# Mutating a helical minibinder against an Enterococcus DUF6877 protein

Our target was a DUF6877 domain-containing protein from Enterococcus: MVLLKQKNEERDYVLAIDEINNLLSSYDFPLEVLEDVTHRLECCKEESYVKQQLRYLNNMVNAGFASLKSKKSSRN

We started from this 77-residue minibinder: MSEEEKEFIIIRILIRLLLQVIQIYKRRKKRNGDKEIPPSLRRLLKKIFKLIYSIIFNSPLDDEEVDALIDAIFEIP

Structure prediction before any mutation:
């Protein structure tokens, strides 16, 4: 059970990374947001910190600070 | 997860950040008619390039090398 728990946490980390990449691919974020994420990733790469970046980016989208890239010429 | 695996996964995010900052750079340059790049934007580009390079090669680029790369990439058009 302990080994299965560790494997689930690593899977959650990979999923958080994939969601961050999806957000960055789908939305244009303000320069200040991009700068903050870059600085935070420079300082720490731990799973809890990466999940915090995902939450931060979602908050920016929900607050209306990010523009959806999707147009008729967009490639998904 | 090993530190190497974490670093490789982080590079994926850094590349997406780089692409979006490059898009901002190109929009600013197009809008401003070849005026100089804002220092904060150039500084961020340099930081992302340095981070990616340091992870891949385990070696730092100095500021002169990064400045030359940015100038070569964005002065051609």

Let's begin with the site, which was mostly helical. Target residues Y13, I17, I20, L24, L31, L34, V37 and L41 formed a hydrophobic strip, bordered by charged residues such as D18, D28, E42 and K45. The binder laid its first helix along that strip, while its second helix covered the stretch from target L31 to E42.

Every complex here was modelled, so the binding outcomes are predictions and nothing was measured. Each variant was made from the running best and compared with it.

## L17Y

The binder mutation L17Y gave a large predicted loss. The leucine, on the first helix, had nestled among target L24, L34, V37 and T38. With tyrosine there, the binder could no longer be placed reliably. We can infer that this largely hydrophobic pocket had little room for an aromatic ring tipped with a hydroxyl.

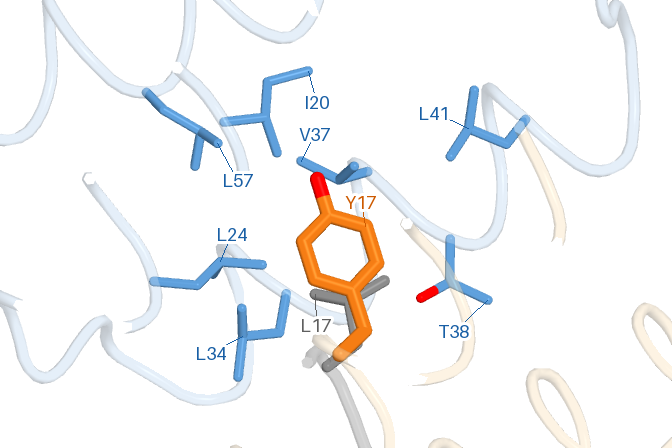
Binder L17Y, with the old side chain in gray, the new one in orange, and target residues including L24, L34, V37 and T38 in blue. These views use one predicted model apiece and draw its polar contacts as dashes; the description keeps to bonds found in a majority of the models.

## E7D, R12K and R27K

Together, E7D, R12K and R27K left predicted binding about the same. All kept their charge on the first helix. Binder K27 preserved the salt bridge to target D28, and position 7 still only grazed target K45. Binder K12 lost the bridge to target D18 and merely brushed N21, which suggests that bridge was dispensable.

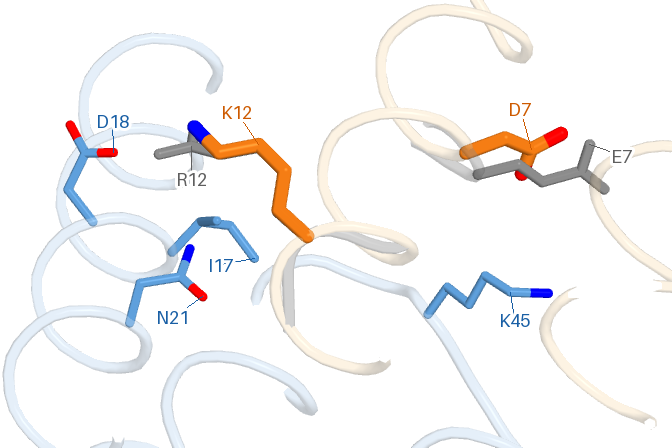
Binder R12K and E7D, with target I17, D18, N21 and K45.

## M1S

M1S made no real difference to predicted affinity. The binder's terminal methionine had rested against target E10 and Y13, with a backbone hydrogen bond to E10. Serine kept no lasting contact, and binder L44 also slipped away from target L31. A chain end is often mobile, so its contacts may have been worth little.

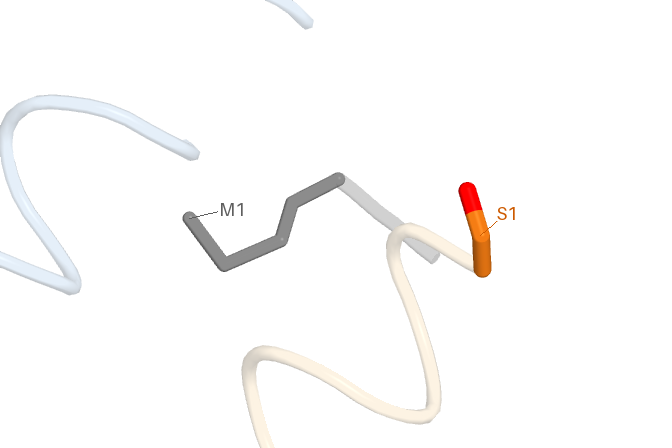
Binder M1S, with the old binder laid onto the new pose and no target residue close enough to draw.

## I13E, I48R and I55V

The variant carrying I13E, I48R and I55V was a far poorer predicted binder, with no dependable pose. Binder I13 had sat against target I17, I20 and L41. On the second helix, I48 had met target T38, and I55 had skimmed target K45. Burying glutamate in the hydrophobic strip is a plausible cause, since a charge is costly to pull from water, but the other mutations may share the blame.

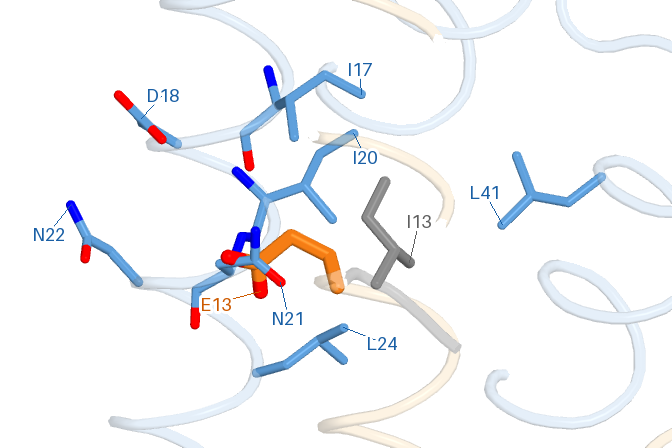
Binder I13E, laid onto the earlier design's pose, near target I17, I20 and L41.

## M1R, K6L and R43L

With M1R, K6L and R43L, the prediction hardly moved. Binder R1 still touched target E10, but without the hydrogen bond or the Y13 contact. Binder L6 leaned on target Y13 as lysine had, presumably because both offer a hydrocarbon surface. On the second helix, position 43 gave up only a glancing contact with target E35.

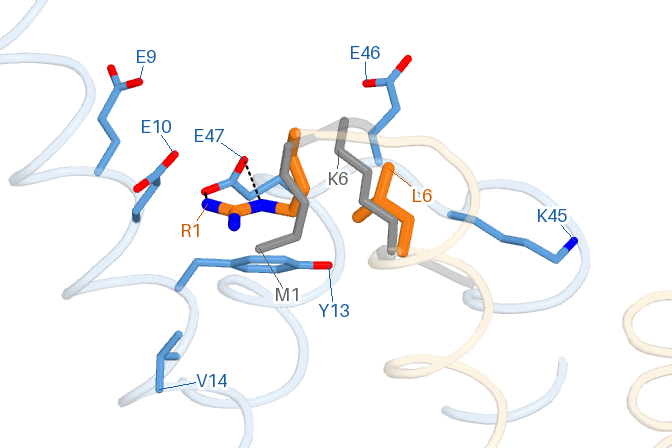
Binder M1R and K6L, with target residues including E10, Y13 and E46.

## R16Q, K47Y and I48Q

Combining R16Q, K47Y and I48Q was expected to reduce affinity sharply. Binder Q16 stayed against target N21 and L24, adding a hydrogen bond to the N21 backbone. Binder Y47 touched target E42 but lost lysine's salt bridge there and its contact with T38. Binder Q48 remained on target T38 and hydrogen-bonded to E42, while binder Q20 lost its bonds to target Y27 and F29.

So new hydrogen bonds did not guarantee a gain. The missing charge at 47 or the added polarity at 48 may have mattered, though neither was tested alone.

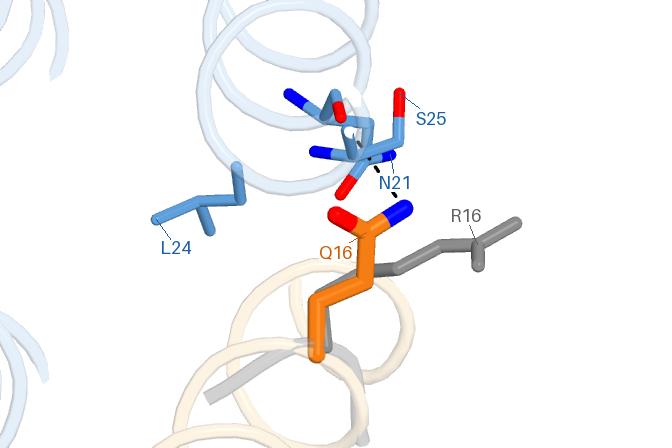
Binder R16Q beside target N21, L24 and S25.

## K6E, R16T and R27D

K6E, R16T and R27D proved roughly neutral for predicted binding. Binder E6 stayed on target Y13, and T16 kept the contacts with target N21 and L24 while adding a hydrogen bond to N21. Reversing the charge at binder position 27 removed the salt bridge to target D28, and binder Q20 and V21 shed some contacts. Apparently that bridge was also expendable, perhaps because water competes well for charges at an interface's edge.

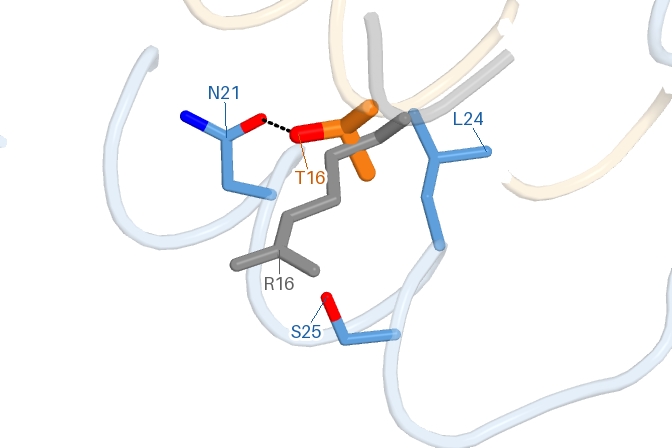
Binder R16T with target N21, L24 and S25.

## I10D, I13H and L44M

A large predicted loss followed I10D, I13H and L44M, and the binder's placement became uncertain. Its I10 had lain against target K45, its I13 on the hydrophobic strip, and its L44 across target L31, L34, E35 and T38. Methionine is a fairly mild replacement for leucine, so the polar side chains on the first helix are the likelier culprits, although we cannot separate their effects.

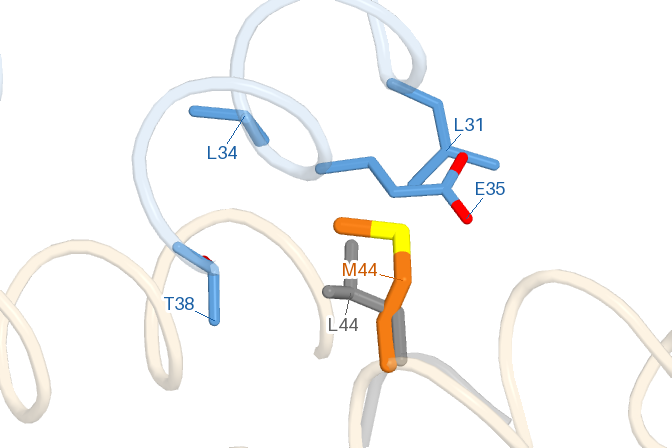
Binder L44M, laid onto the earlier design's pose, with target L31, L34, E35 and T38.

## L17R, Q20A and N58Q

L17R, Q20A and N58Q produced a much poorer predicted binder, again without a trustworthy pose. Arginine put a long, charged side chain where binder L17 had filled its pocket. Alanine removed the amide through which binder Q20 had bonded to the backbone of target L24, Y27 and F29. Binder N58, in a loop, had made no lasting contact. Given the L17Y result, position 17 is a natural suspect.

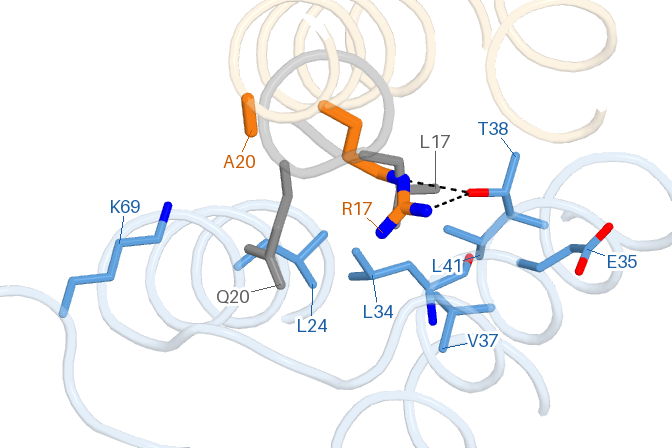
Binder L17R and Q20A, with target residues including L24, L34, V37 and T38.

## I9M

I9M, on its own, was expected to enhance affinity, and this variant replaced the starting design as the running best. Isoleucine on the first helix had touched target Y13 and I17. Methionine kept both and also reached V14. Its longer, unbranched side chain probably covered this end of the hydrophobic strip more fully.

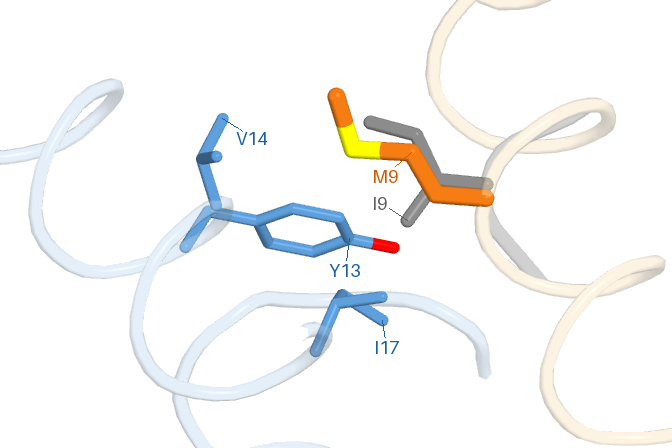
Binder I9M against target Y13, V14 and I17.

## R12S, S40D and L51M

Adding R12S, S40D and L51M brought a predicted gain, and all were carried forward. Binder position 12 traded its salt bridge with target D18 for a hydrogen bond to N21. On the second helix, D40 settled against target L31, which serine had only grazed, and M51 extended leucine's contact with target E42 to target L41.

Elsewhere, binder R16 gained a hydrogen bond to target S25, while binder I13 and L44 lost touch with target L41 and L31, respectively. Methionine's reach may have helped again, but the credit belongs to the set.

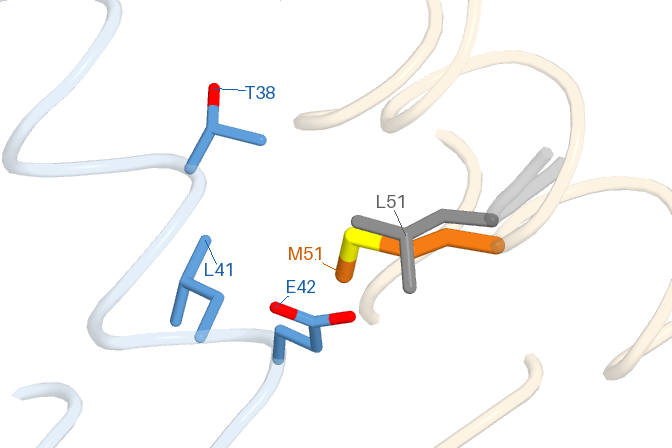
Binder L51M with target T38, L41 and E42.

## R16E

Predicted affinity was essentially unchanged by R16E. Glutamate lost the hydrogen bond to target S25 but still lay against N21 and L24, and binder I13 regained target L41. Since a full charge reversal was tolerated, position 16 probably contributed little through its charge.

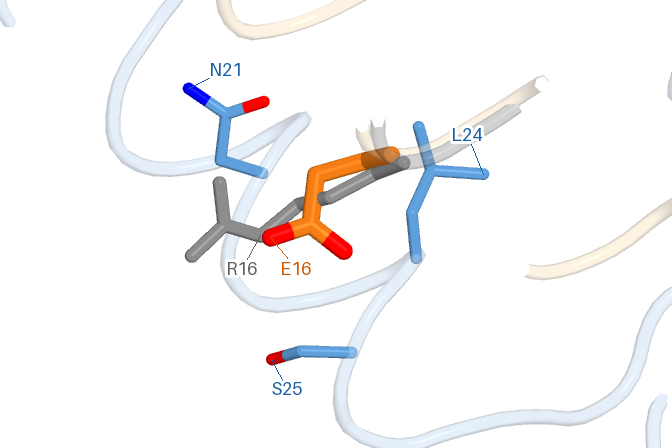
Binder R16E beside target N21, L24 and S25.

## R16N, I22V and Q23D

R16N, I22V and Q23D yielded neither a predicted gain nor a loss. Binder N16 hydrogen-bonded to target N21 in place of S25 and stayed on L24. Binder positions 22 and 23 had been clear of the target, and afterwards D23 only brushed target K69, which may explain the indifference. A salt bridge also appeared between binder R43 and target E35, with no evident net benefit.

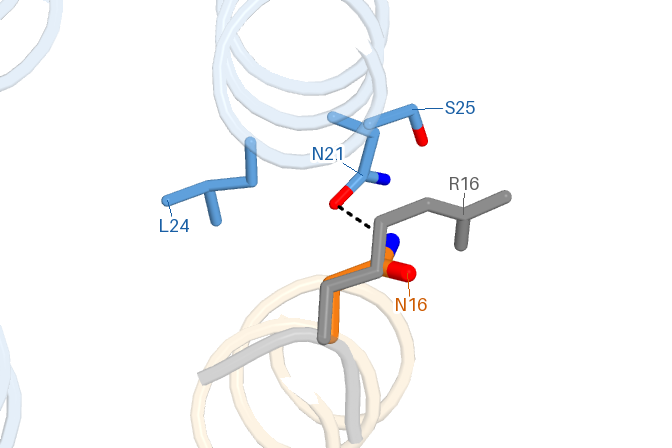
Binder R16N with target N21, L24 and S25.

## R16Y, L19F and I48F

The aromatic mutations R16Y, L19F and I48F made a poorer predicted binder. Binder Y16 lay across target N21, L24 and S25 without arginine's hydrogen bond, and F19 stayed off the interface. Binder F48 pressed on target T38, which isoleucine by then only skimmed. Some contacts formed elsewhere, but binder L17 lost target T38 and binder L44 lost target L34. The added bulk may have disturbed those central leucines, though no single ring can be blamed.

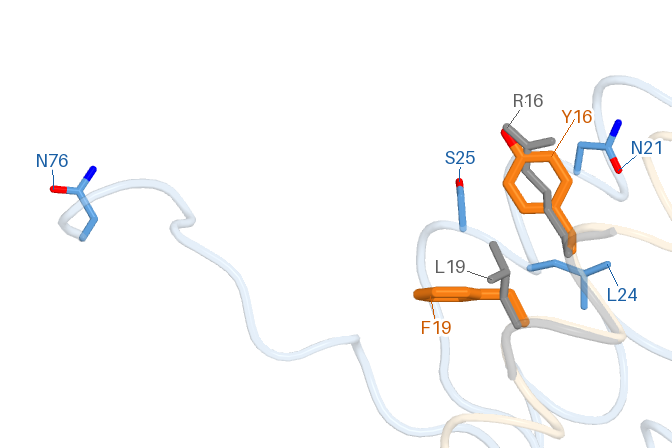
Binder R16Y and L19F, with target N21, L24, S25 and N76.

## R16N

Taken alone, R16N left the prediction level with the running best. Asparagine again exchanged the hydrogen bond to target S25 for one to N21 while staying against L24, and binder I13 recovered target L41. A short polar side chain seemed to serve this polar edge as well as a long one.

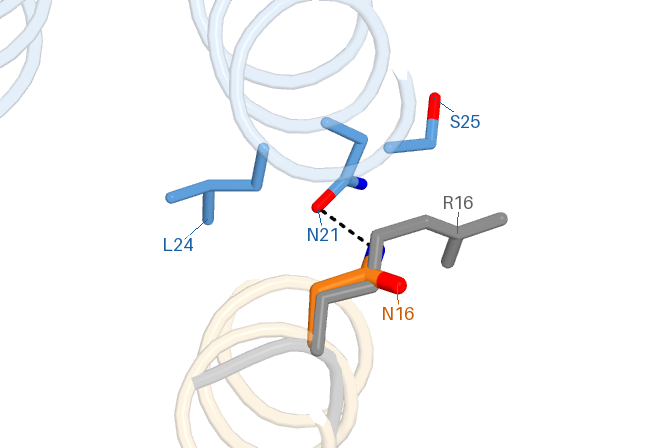
The single binder mutation R16N, near target N21, L24 and S25.

## I13V, L41I and I48L

The variant with I13V, L41I and I48L was a better predicted binder and became the running best. Binder V13 kept the contacts with target I17 and I20. Binder I41 eased away from target L31, while L48 sat more firmly on target T38. Elsewhere, binder V21 met target L31 and L34, and binder K6 formed a salt bridge with target E46. These mutations changed shape while staying hydrophobic, and together they may have let the helices seat more snugly.

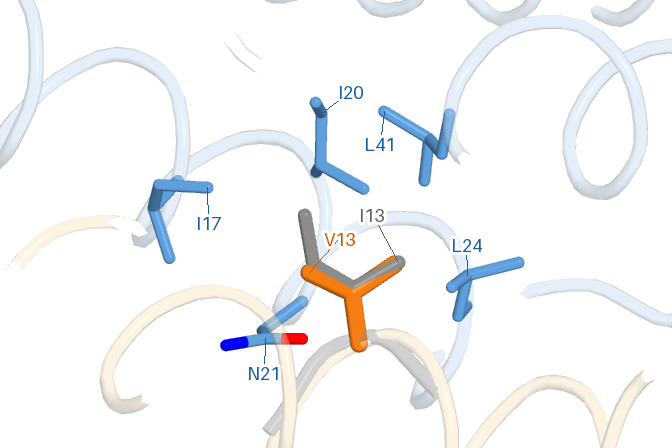
Binder I13V, with target residues including I17, I20 and L41.

## I11A, Q20S and E36G

I11A, Q20S and E36G were expected to leave affinity about where it was, and were not kept. Binder positions 11 and 36 had no lasting target contact before or after. Binder S20 still touched target L34 but lost glutamine's hydrogen bonds to the backbone of target L24, Y27 and F29. Binder R16, K47 and M51 also shed contacts, while V13 gained target L41. The contacts do not explain why this cost so little.

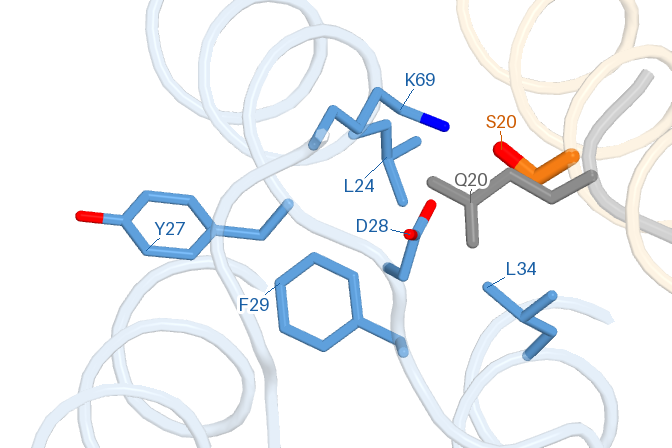
Binder Q20S, with target residues including L24, Y27, F29 and L34.

## I9M, R12S, I13V, S40D, L41I, I48L and L51M together

The overall best design carried these mutations, and here is its sequence: MSEEEKEFMIISVLIRLLLQVIQIYKRRKKRNGDKEIPPDIRRLLKKLFKMIYSIIFNSPLDDEEVDALIDAIFEIP

It was a far better predicted binder than the starting design, and its interface was modelled with confidence.

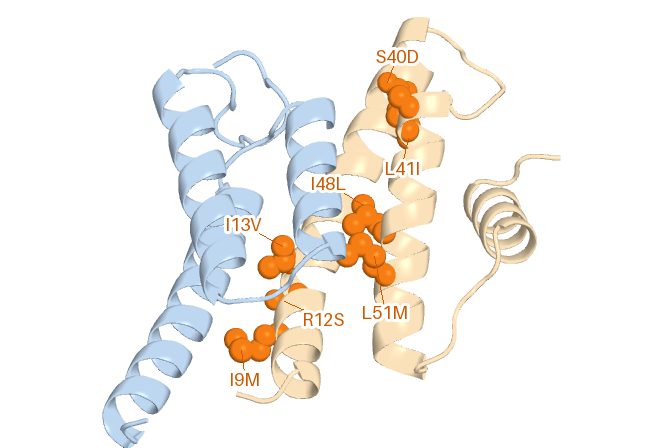
The whole final complex, with the target in pale blue, the binder in pale orange, and side chains that differ from the start as orange spheres.

So what did this target want? The predictions favored well-fitted, nonaromatic hydrophobic side chains along its strip. On the binder's first helix, that meant methionine at 9 against target Y13, V14 and I17, valine or isoleucine at 13, and leucine at 17 against target L24, L34 and V37. Binder V21 and I24 covered target L31. On the second helix, the favored design had leucines at 44 and 48 around target T38, and methionine at 51 reaching target L41. Among the retained mutations, only I9M was isolated; the rest, including S12 and D40, earned their places in groups.

Around that core, the predictions were permissive. Binder position 16 accepted positive, negative or neutral polar side chains, and variants lacking the salt bridges at 12 or 27, or the hydrogen bonds from Q20, held their ground.

The predictions argued against tyrosine at binder position 17. Less directly, they warned against arginine there, polar or charged residues at 10, 13 and 48, an aromatic ring at 48, and giving up the salt bridge from binder K47 to target E42. They favored keeping the core hydrophobic and adjusting its shape in small steps.